# A nanobody meets Immunity protein 22

Our target is Immunity protein 22, a bacterial protein, and our binder is a nanobody.

Here is the target sequence, which may be one domain of the protein: MEQEGFVSVWAGVFETDQALKEYFDDIAGRDISPFSLDFFDGCDIYPFDIDFSERSVHEFTTDPEVLVCHYSEGTAIGPELKKLFPQGLEQPCNTAILVYNYRYDPEESGFNPNAPVTFLGAVPCDLD

And here is the starting nanobody: EVQLVESGGGLVQAGGSLRLSCVASGITELSKVMAWYRQPPGNERDWVATIDDDSTYYADSVKGRFTVSRDNAKNTLYLQMNSLEPEDTATYYCWDAKYHIWGQGTLVTVSS

We number residues sequentially along each chain, without an antibody numbering scheme. The site is made of target loops, which offer hydrophobic surface at Val13, Phe60, Pro92 and Pro116, beside the acidic Glu15 and the polar Gln91.

At the start, the nanobody's CDR1 makes backbone hydrogen bonds with the target's Glu15, CDR2 rests on Phe60, and CDR3 reaches Val13, Glu15 and Pro116. Its framework joins in too, with Tyr37 and Trp47 against the target's Gln91.

Every structure and effect here comes from a computed prediction, not a measurement. We compare each mutant with the best design so far, the incumbent.

## 1. K32R/T50G/D52N

We begin with K32R/T50G/D52N, which is predicted to weaken binding greatly. In the starting nanobody, Lys32 of CDR1 has a backbone hydrogen bond with the target's Glu15, while in CDR2 Thr50 grazes the target's Phe60 and Asp52 leans on it. Glycine could loosen CDR2, but the mutant cannot be placed reliably, and we cannot single out a swap.

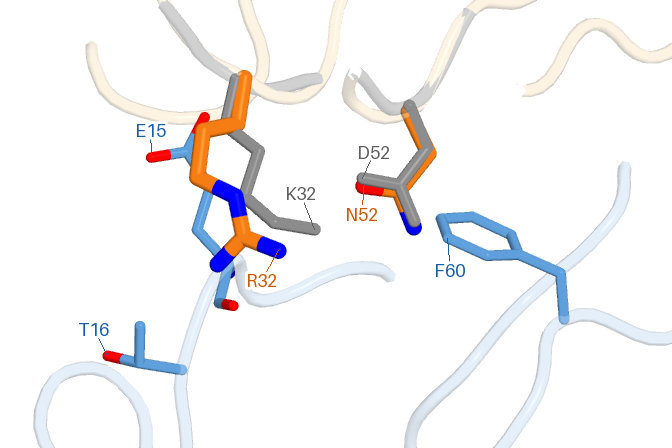
K32R and D52N laid onto the earlier pose near Glu15, Thr16 and Phe60, with old side chains gray, new ones orange and target residues blue. Each close-up shows one of several predicted models, with close polar atoms joined by dashes; only those that persist from model to model count as bonds in the text.

## 2. S31G

With S31G, predicted affinity is higher, and this becomes the incumbent. Serine or glycine, this CDR1 position only brushes the target's Glu15. Elsewhere, the binder's Asp96 now lies near Glu15, a pairing of like charges, so the contacts don't explain the gain. Perhaps glycine lets the loop adopt a more comfortable shape.

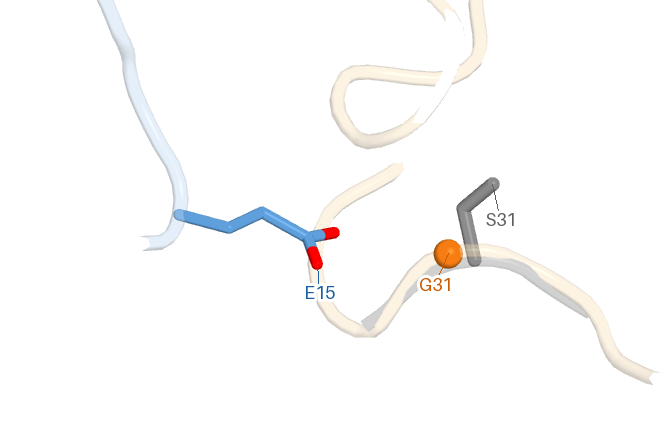
S31G beside the target's Glu15.

## 3. Y57R

Y57R is predicted to destabilize the complex severely. Tyr57, in CDR2, lies against the target's Phe60 and Pro92, and with arginine there, no dependable pose emerges. Aromatic rings sit well against both phenylalanine and proline, so a flexible, charged chain is probably a poor substitute on this patch.

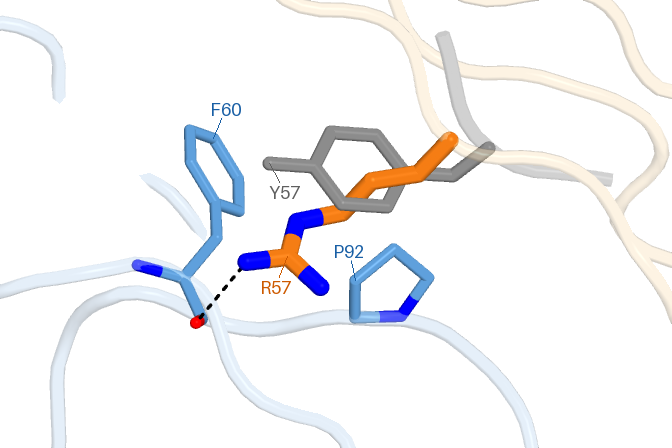
Y57R with the target's Phe60 and Pro92.

## 4. T50F

The T50F mutant is expected to be a weaker binder. Where threonine hardly reaches the target's Pro92, phenylalanine presses on both Pro92 and Phe60. But look at the rest of the nanobody: Tyr37 stops packing against the target's Gln91, Arg45 loses a hydrogen bond to its Asn114, and His100 leaves its Phe14. The bulky ring seems to buy local contact at the cost of the wider fit.

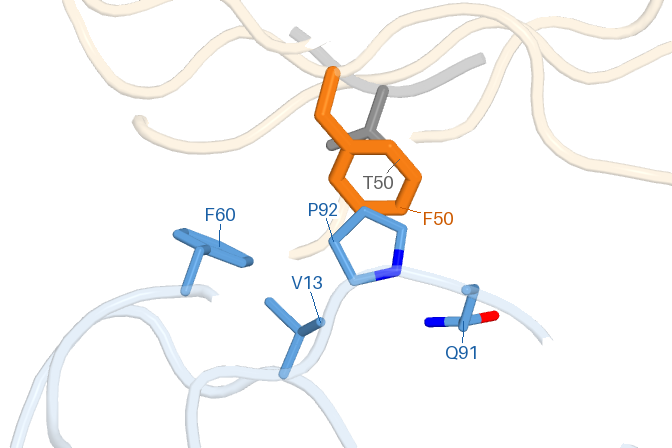
T50F among the target's Val13, Phe60, Gln91 and Pro92.

## 5. V33Y/H100Y

For V33Y/H100Y, predicted affinity is much lower. In the incumbent, Val33 of CDR1 nestles against the target's Val13 and Phe60, and His100 of CDR3 touches the target's Phe14 and Pro116. The mutant docks differently, with Tyr33 on the target's Leu37 and Tyr100 on its Tyr23 and Pro116. One or both tyrosines may be too large for the original arrangement.

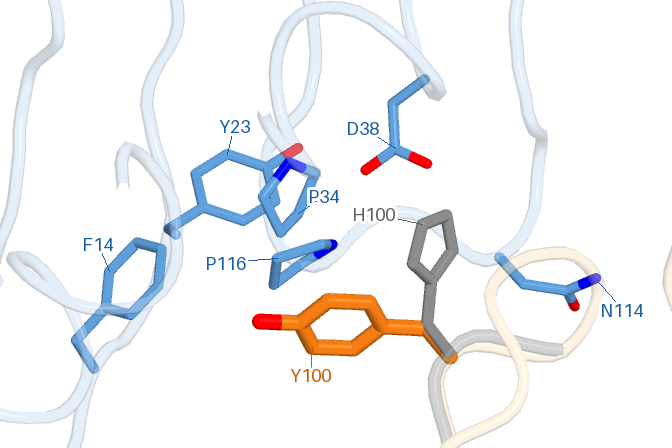
H100Y, with the old binder laid onto the new pose, near the target's Phe14, Tyr23 and Pro116.

## 6. V33G/D52E

V33G/D52E is predicted to weaken binding sharply. Glycine removes the side chain that meets the target's Val13 and Phe60, and glutamate lengthens the acidic CDR2 residue resting on Phe60. Lost hydrophobic packing is a plausible cause, though we have no trustworthy pose to check.

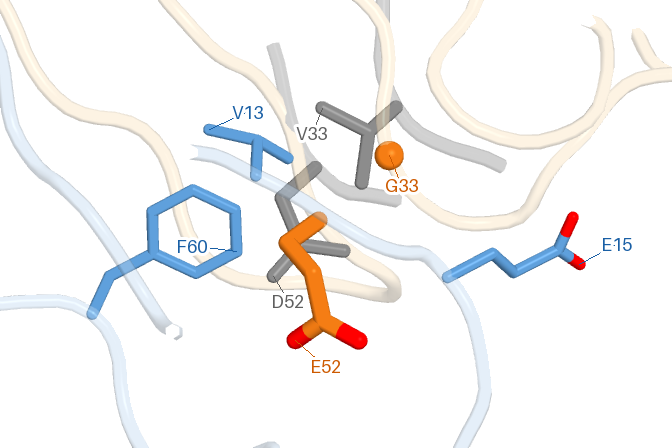
V33G and D52E with the target's Val13, Glu15 and Phe60.

## 7. K32E/H100N

K32E/H100N is predicted to strengthen binding greatly, and we carry both swaps forward. Glu32 keeps the backbone hydrogen bond with the target's Glu15, although it brings a like charge close. The smaller Asn100 stays on the target's Pro116 and lets go of Phe14.

Now look around them. The binder's Arg45 and Trp102 gain hydrogen bonds to the target backbone at Pro113 and Asn114 respectively, and its Trp95 reaches Pro116. The nanobody may be settling more snugly against that loop, but we can't divide the credit between the swaps.

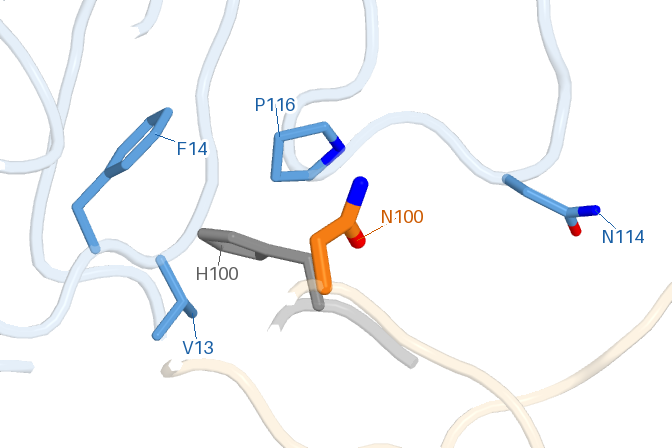
H100N with the target's Val13, Phe14, Asn114 and Pro116.

## 8. W95D/K98Y/N100Y

Next comes W95D/K98Y/N100Y, all in CDR3, and it is expected to be a far weaker binder. The incumbent's Trp95 covers the target's Val13 and Pro116, with Lys98 on Glu15 and Asn100 also on Pro116. The mutant finds no convincing placement. Trading a broad ring for a small acid on hydrophobic surface looks costly, though the tyrosines may contribute.

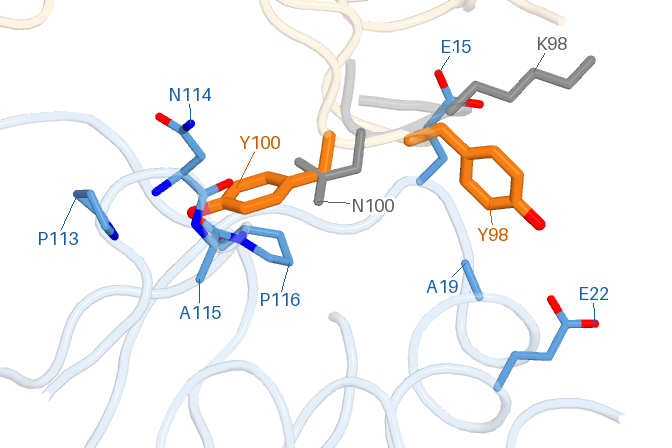
N100Y and K98Y laid onto the earlier pose, near the target's Glu15, Asn114 and Pro116.

## 9. K98R

K98R leaves predicted affinity essentially unchanged, so the incumbent stays. Like lysine, arginine in this CDR3 position lies along the target's Glu15, and it adds a salt bridge. Why no gain? Possibly the attraction only just repays the cost of drawing both charges away from water.

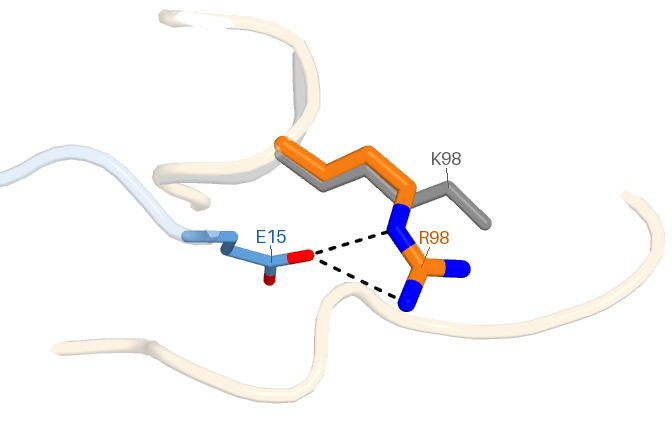
K98R beside the target's Glu15.

## 10. V33Y/A97I/K98R

V33Y/A97I/K98R is predicted to destabilize the complex. The original residues all sit by the target's Glu15, Ala97 of CDR3 only lightly. In the mutant the pose shifts: Tyr33 meets the target's Leu37, Ile97 its Pro34, and Arg98 makes a backbone hydrogen bond with its Asn112. We saw Tyr33 on Leu37 in mutant 5, which suggests this ring helps push the nanobody out of position.

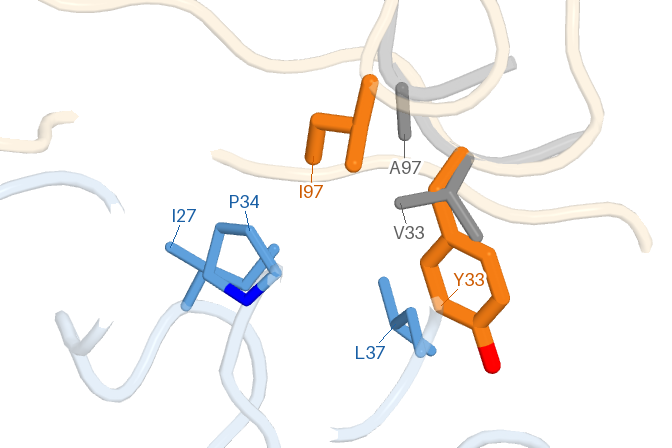
V33Y and A97I, with the old binder laid onto the new pose, near the target's Ile27, Pro34 and Leu37.

## 11. Y57I/N100W

With Y57I/N100W, predicted affinity is far lower. Ile57 still touches the target's Phe60 and Pro92, and Trp100 spreads beyond Pro116 to the target's Phe14, Tyr23 and Pro34. The binder's Thr50 also picks up Phe60. Yet its Val33 comes off Val13, and its Arg45 loses the hydrogen bond to Pro113. As with T50F, new contacts appear to displace more useful ones, though either swap could be responsible.

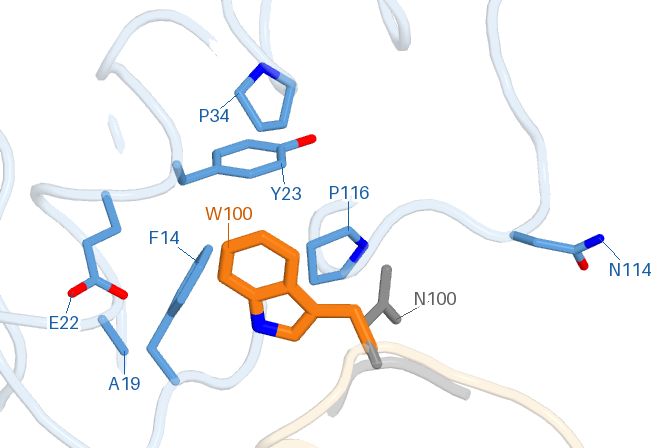
N100W among the target's Phe14, Tyr23, Pro34 and Pro116.

## 12. V33P/Y57R

V33P/Y57R is predicted to weaken binding drastically. Both replaced residues lie on the target's Phe60, and no reliable pose remains. Y57R was already damaging alone. Proline, which lacks a backbone amide hydrogen, could also disrupt the hydrogen bond between binder position 33 and the target's Glu15.

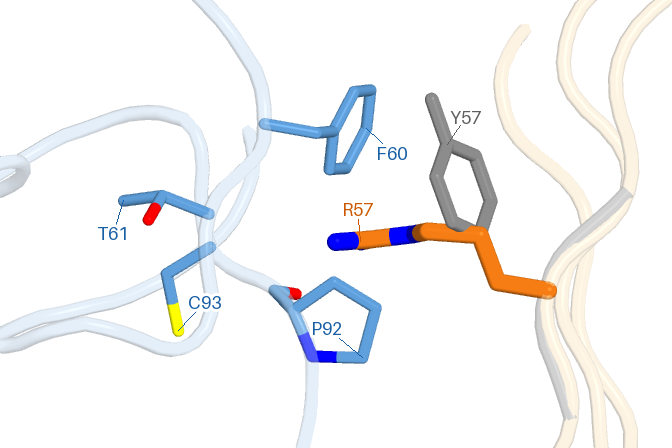
Y57R laid onto the earlier pose, near the target's Phe60 and Pro92.

## 13. G31R/N100S

The G31R/N100S mutant is expected to be a much weaker binder. You might think arginine would suit the target's nearby Glu15, but it replaces the glycine that helped earlier. Serine, meanwhile, offers less surface than asparagine to the target's Pro116. With the docking uncertain, both explanations remain guesses.

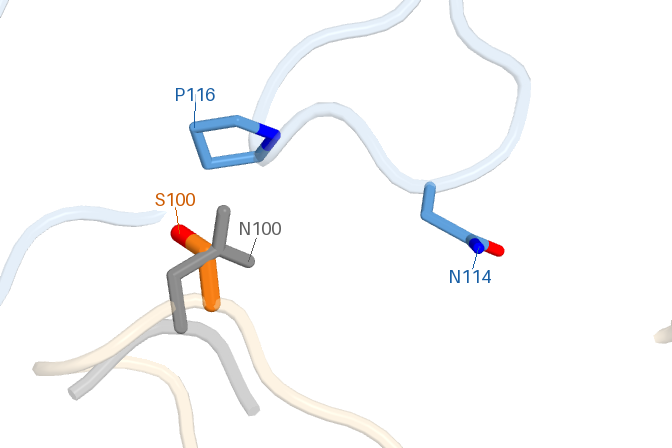
N100S laid onto the earlier pose, beside the target's Asn114 and Pro116.

## 14. V33W/Y57D/K98G

V33W/Y57D/K98G is predicted to destabilize the complex greatly. Tryptophan may crowd valine's place by the target's Val13, aspartate brings charge to its Phe60 and Pro92, and glycine strips away the chain lying on its Glu15. Any of these could matter, and there is no credible pose to help us choose.

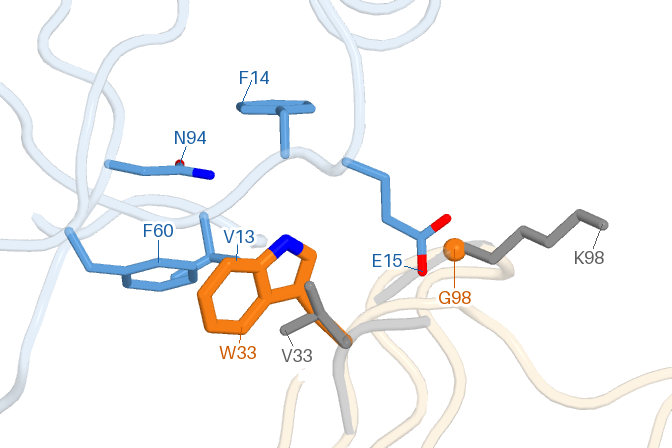
V33W and K98G laid onto the earlier pose, near the target's Val13, Glu15 and Phe60.

## 15. G31S/V33A/N100R

For G31S/V33A/N100R, predicted affinity is much lower. This undoes the helpful glycine in CDR1, trims the valine facing the target's Val13 and Phe60, and puts a long, charged chain where asparagine met its Pro116. The mutant's placement is unresolved, so we can only suspect a poorer fit.

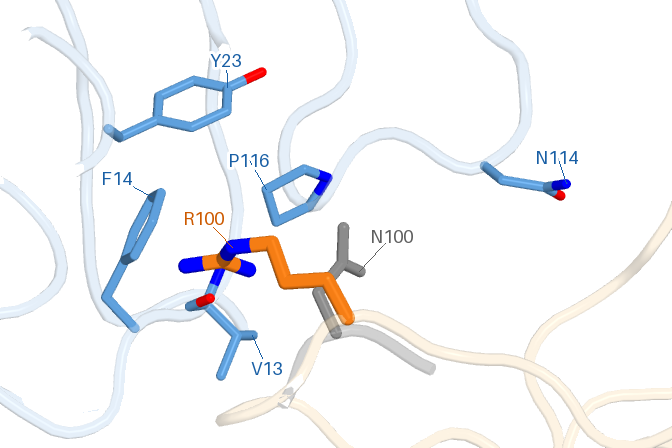
N100R laid onto the earlier pose, near the target's Phe14, Tyr23 and Pro116.

## 16. D52N/S55T/K98R

D52N/S55T/K98R is predicted to stabilize the complex, and it takes over as the incumbent. In CDR2, Asn52 keeps aspartate's contact with the target's Phe60, while position 55 has no consistent contact before or after. Arg98 again forms a salt bridge with the target's Glu15, and the binder's Glu32 no longer holds its charge close to that residue. In exchange, the binder's Trp95 leaves Pro116 and its Trp102 loses the hydrogen bond to Asn114.

Since K98R alone made no real difference, the gain presumably involves the CDR2 swaps, by themselves or together with arginine. A neutral amide may be easier than an acid to hold against a phenyl ring, but no mutant isolates that.

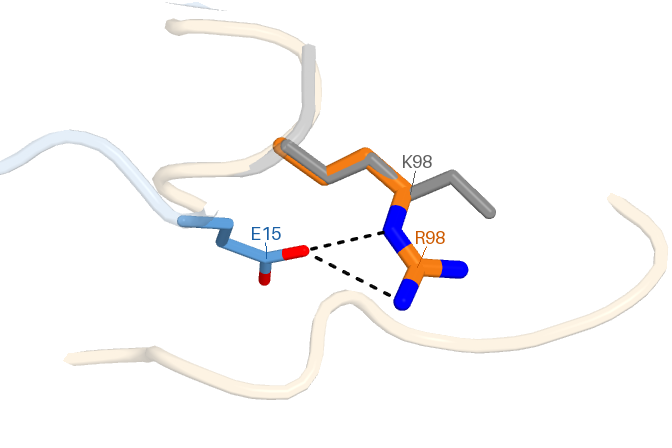
K98R with the target's Glu15.

## 17. V33Y/Y57V

V33Y/Y57V is expected to give a far weaker binder. The binder's valine and tyrosine on the target's Phe60 trade places, and no clear pose survives. The composition is identical, so what seems to count is where the compact side chain and the ring each sit.

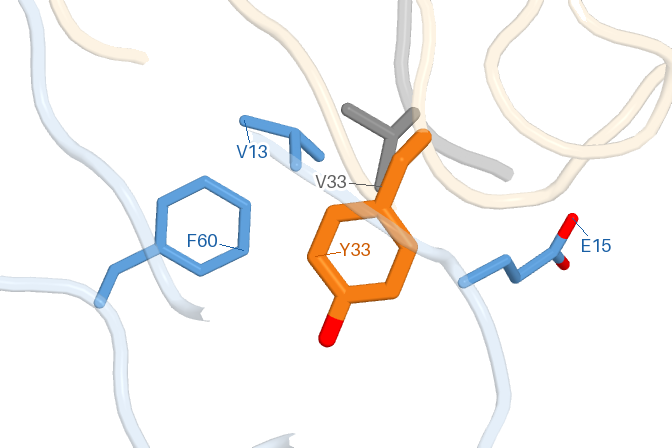
V33Y with the target's Val13, Glu15 and Phe60.

## 18. V33L/A97L/N100T

V33L/A97L/N100T is predicted to weaken binding severely. Both leucines add bulk near the target's Val13 and Glu15, and threonine replaces the amide on its Pro116. Crowding is a reasonable guess, but the modelled pose is too uncertain to confirm it.

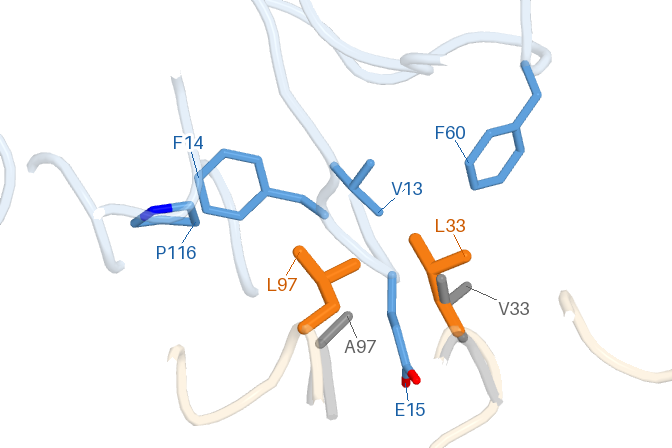
V33L and A97L laid onto the earlier pose, near the target's Val13, Glu15 and Phe60.

## What this target wants

Our best design is mutant 16, which carries S31G/K32E/D52N/S55T/K98R/H100N relative to the start. Its predicted affinity is much higher than the starting nanobody's, and its interface is modelled with confidence.

Here is its sequence: EVQLVESGGGLVQAGGSLRLSCVASGITELGEVMAWYRQPPGNERDWVATINDDTTYYADSVKGRFTVSRDNAKNTLYLQMNSLEPEDTATYYCWDARYNIWGQGTLVTVSS

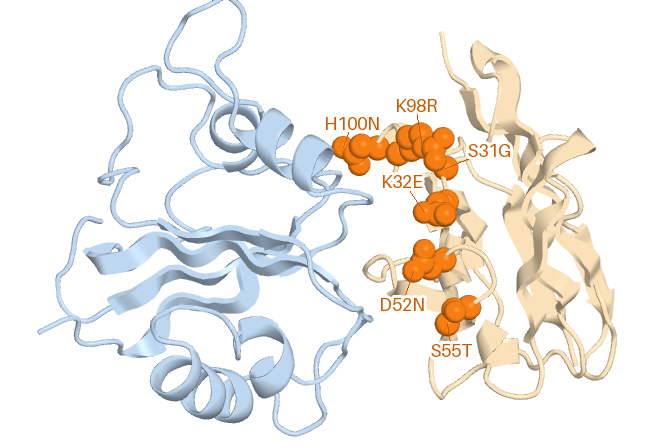
The whole final complex, with the target pale blue, the binder pale orange and side chains that differ from the start as orange spheres.

So what do the predictions favor? First, hydrophobic side chains of matching shape: the binder's compact Val33 against the target's Val13, Glu15 and Phe60, its aromatic Tyr57 across Phe60 and Pro92, and its Trp95 on Val13. Every mutant that changes one of these has lower predicted affinity, although only Tyr57 is ever swapped alone.

Second, they favor polar partners around that core. The target's Glu15 is held by backbone hydrogen bonds with binder positions 32 and 33, plus a salt bridge from Arg98 that brings no clear gain by itself. The framework carries part of the interface as well, with Tyr37 hydrogen bonding to the target's Gln91, Trp47 covering its Gln91 and Pro92, and Arg45 bonding to its Pro113 and Asn114.

Third, they favor modest, neutral residues nearby in the binder: glycine at 31, supported by a single swap, and asparagine at 52 and 100, supported only in combinations.

They argue against charge at binder position 57 and a bulky ring at 50 and, less directly, against resizing Val33 or putting large side chains at 100. On this target, the predictions favor preserving the fit across the whole site over adding contact at any one spot.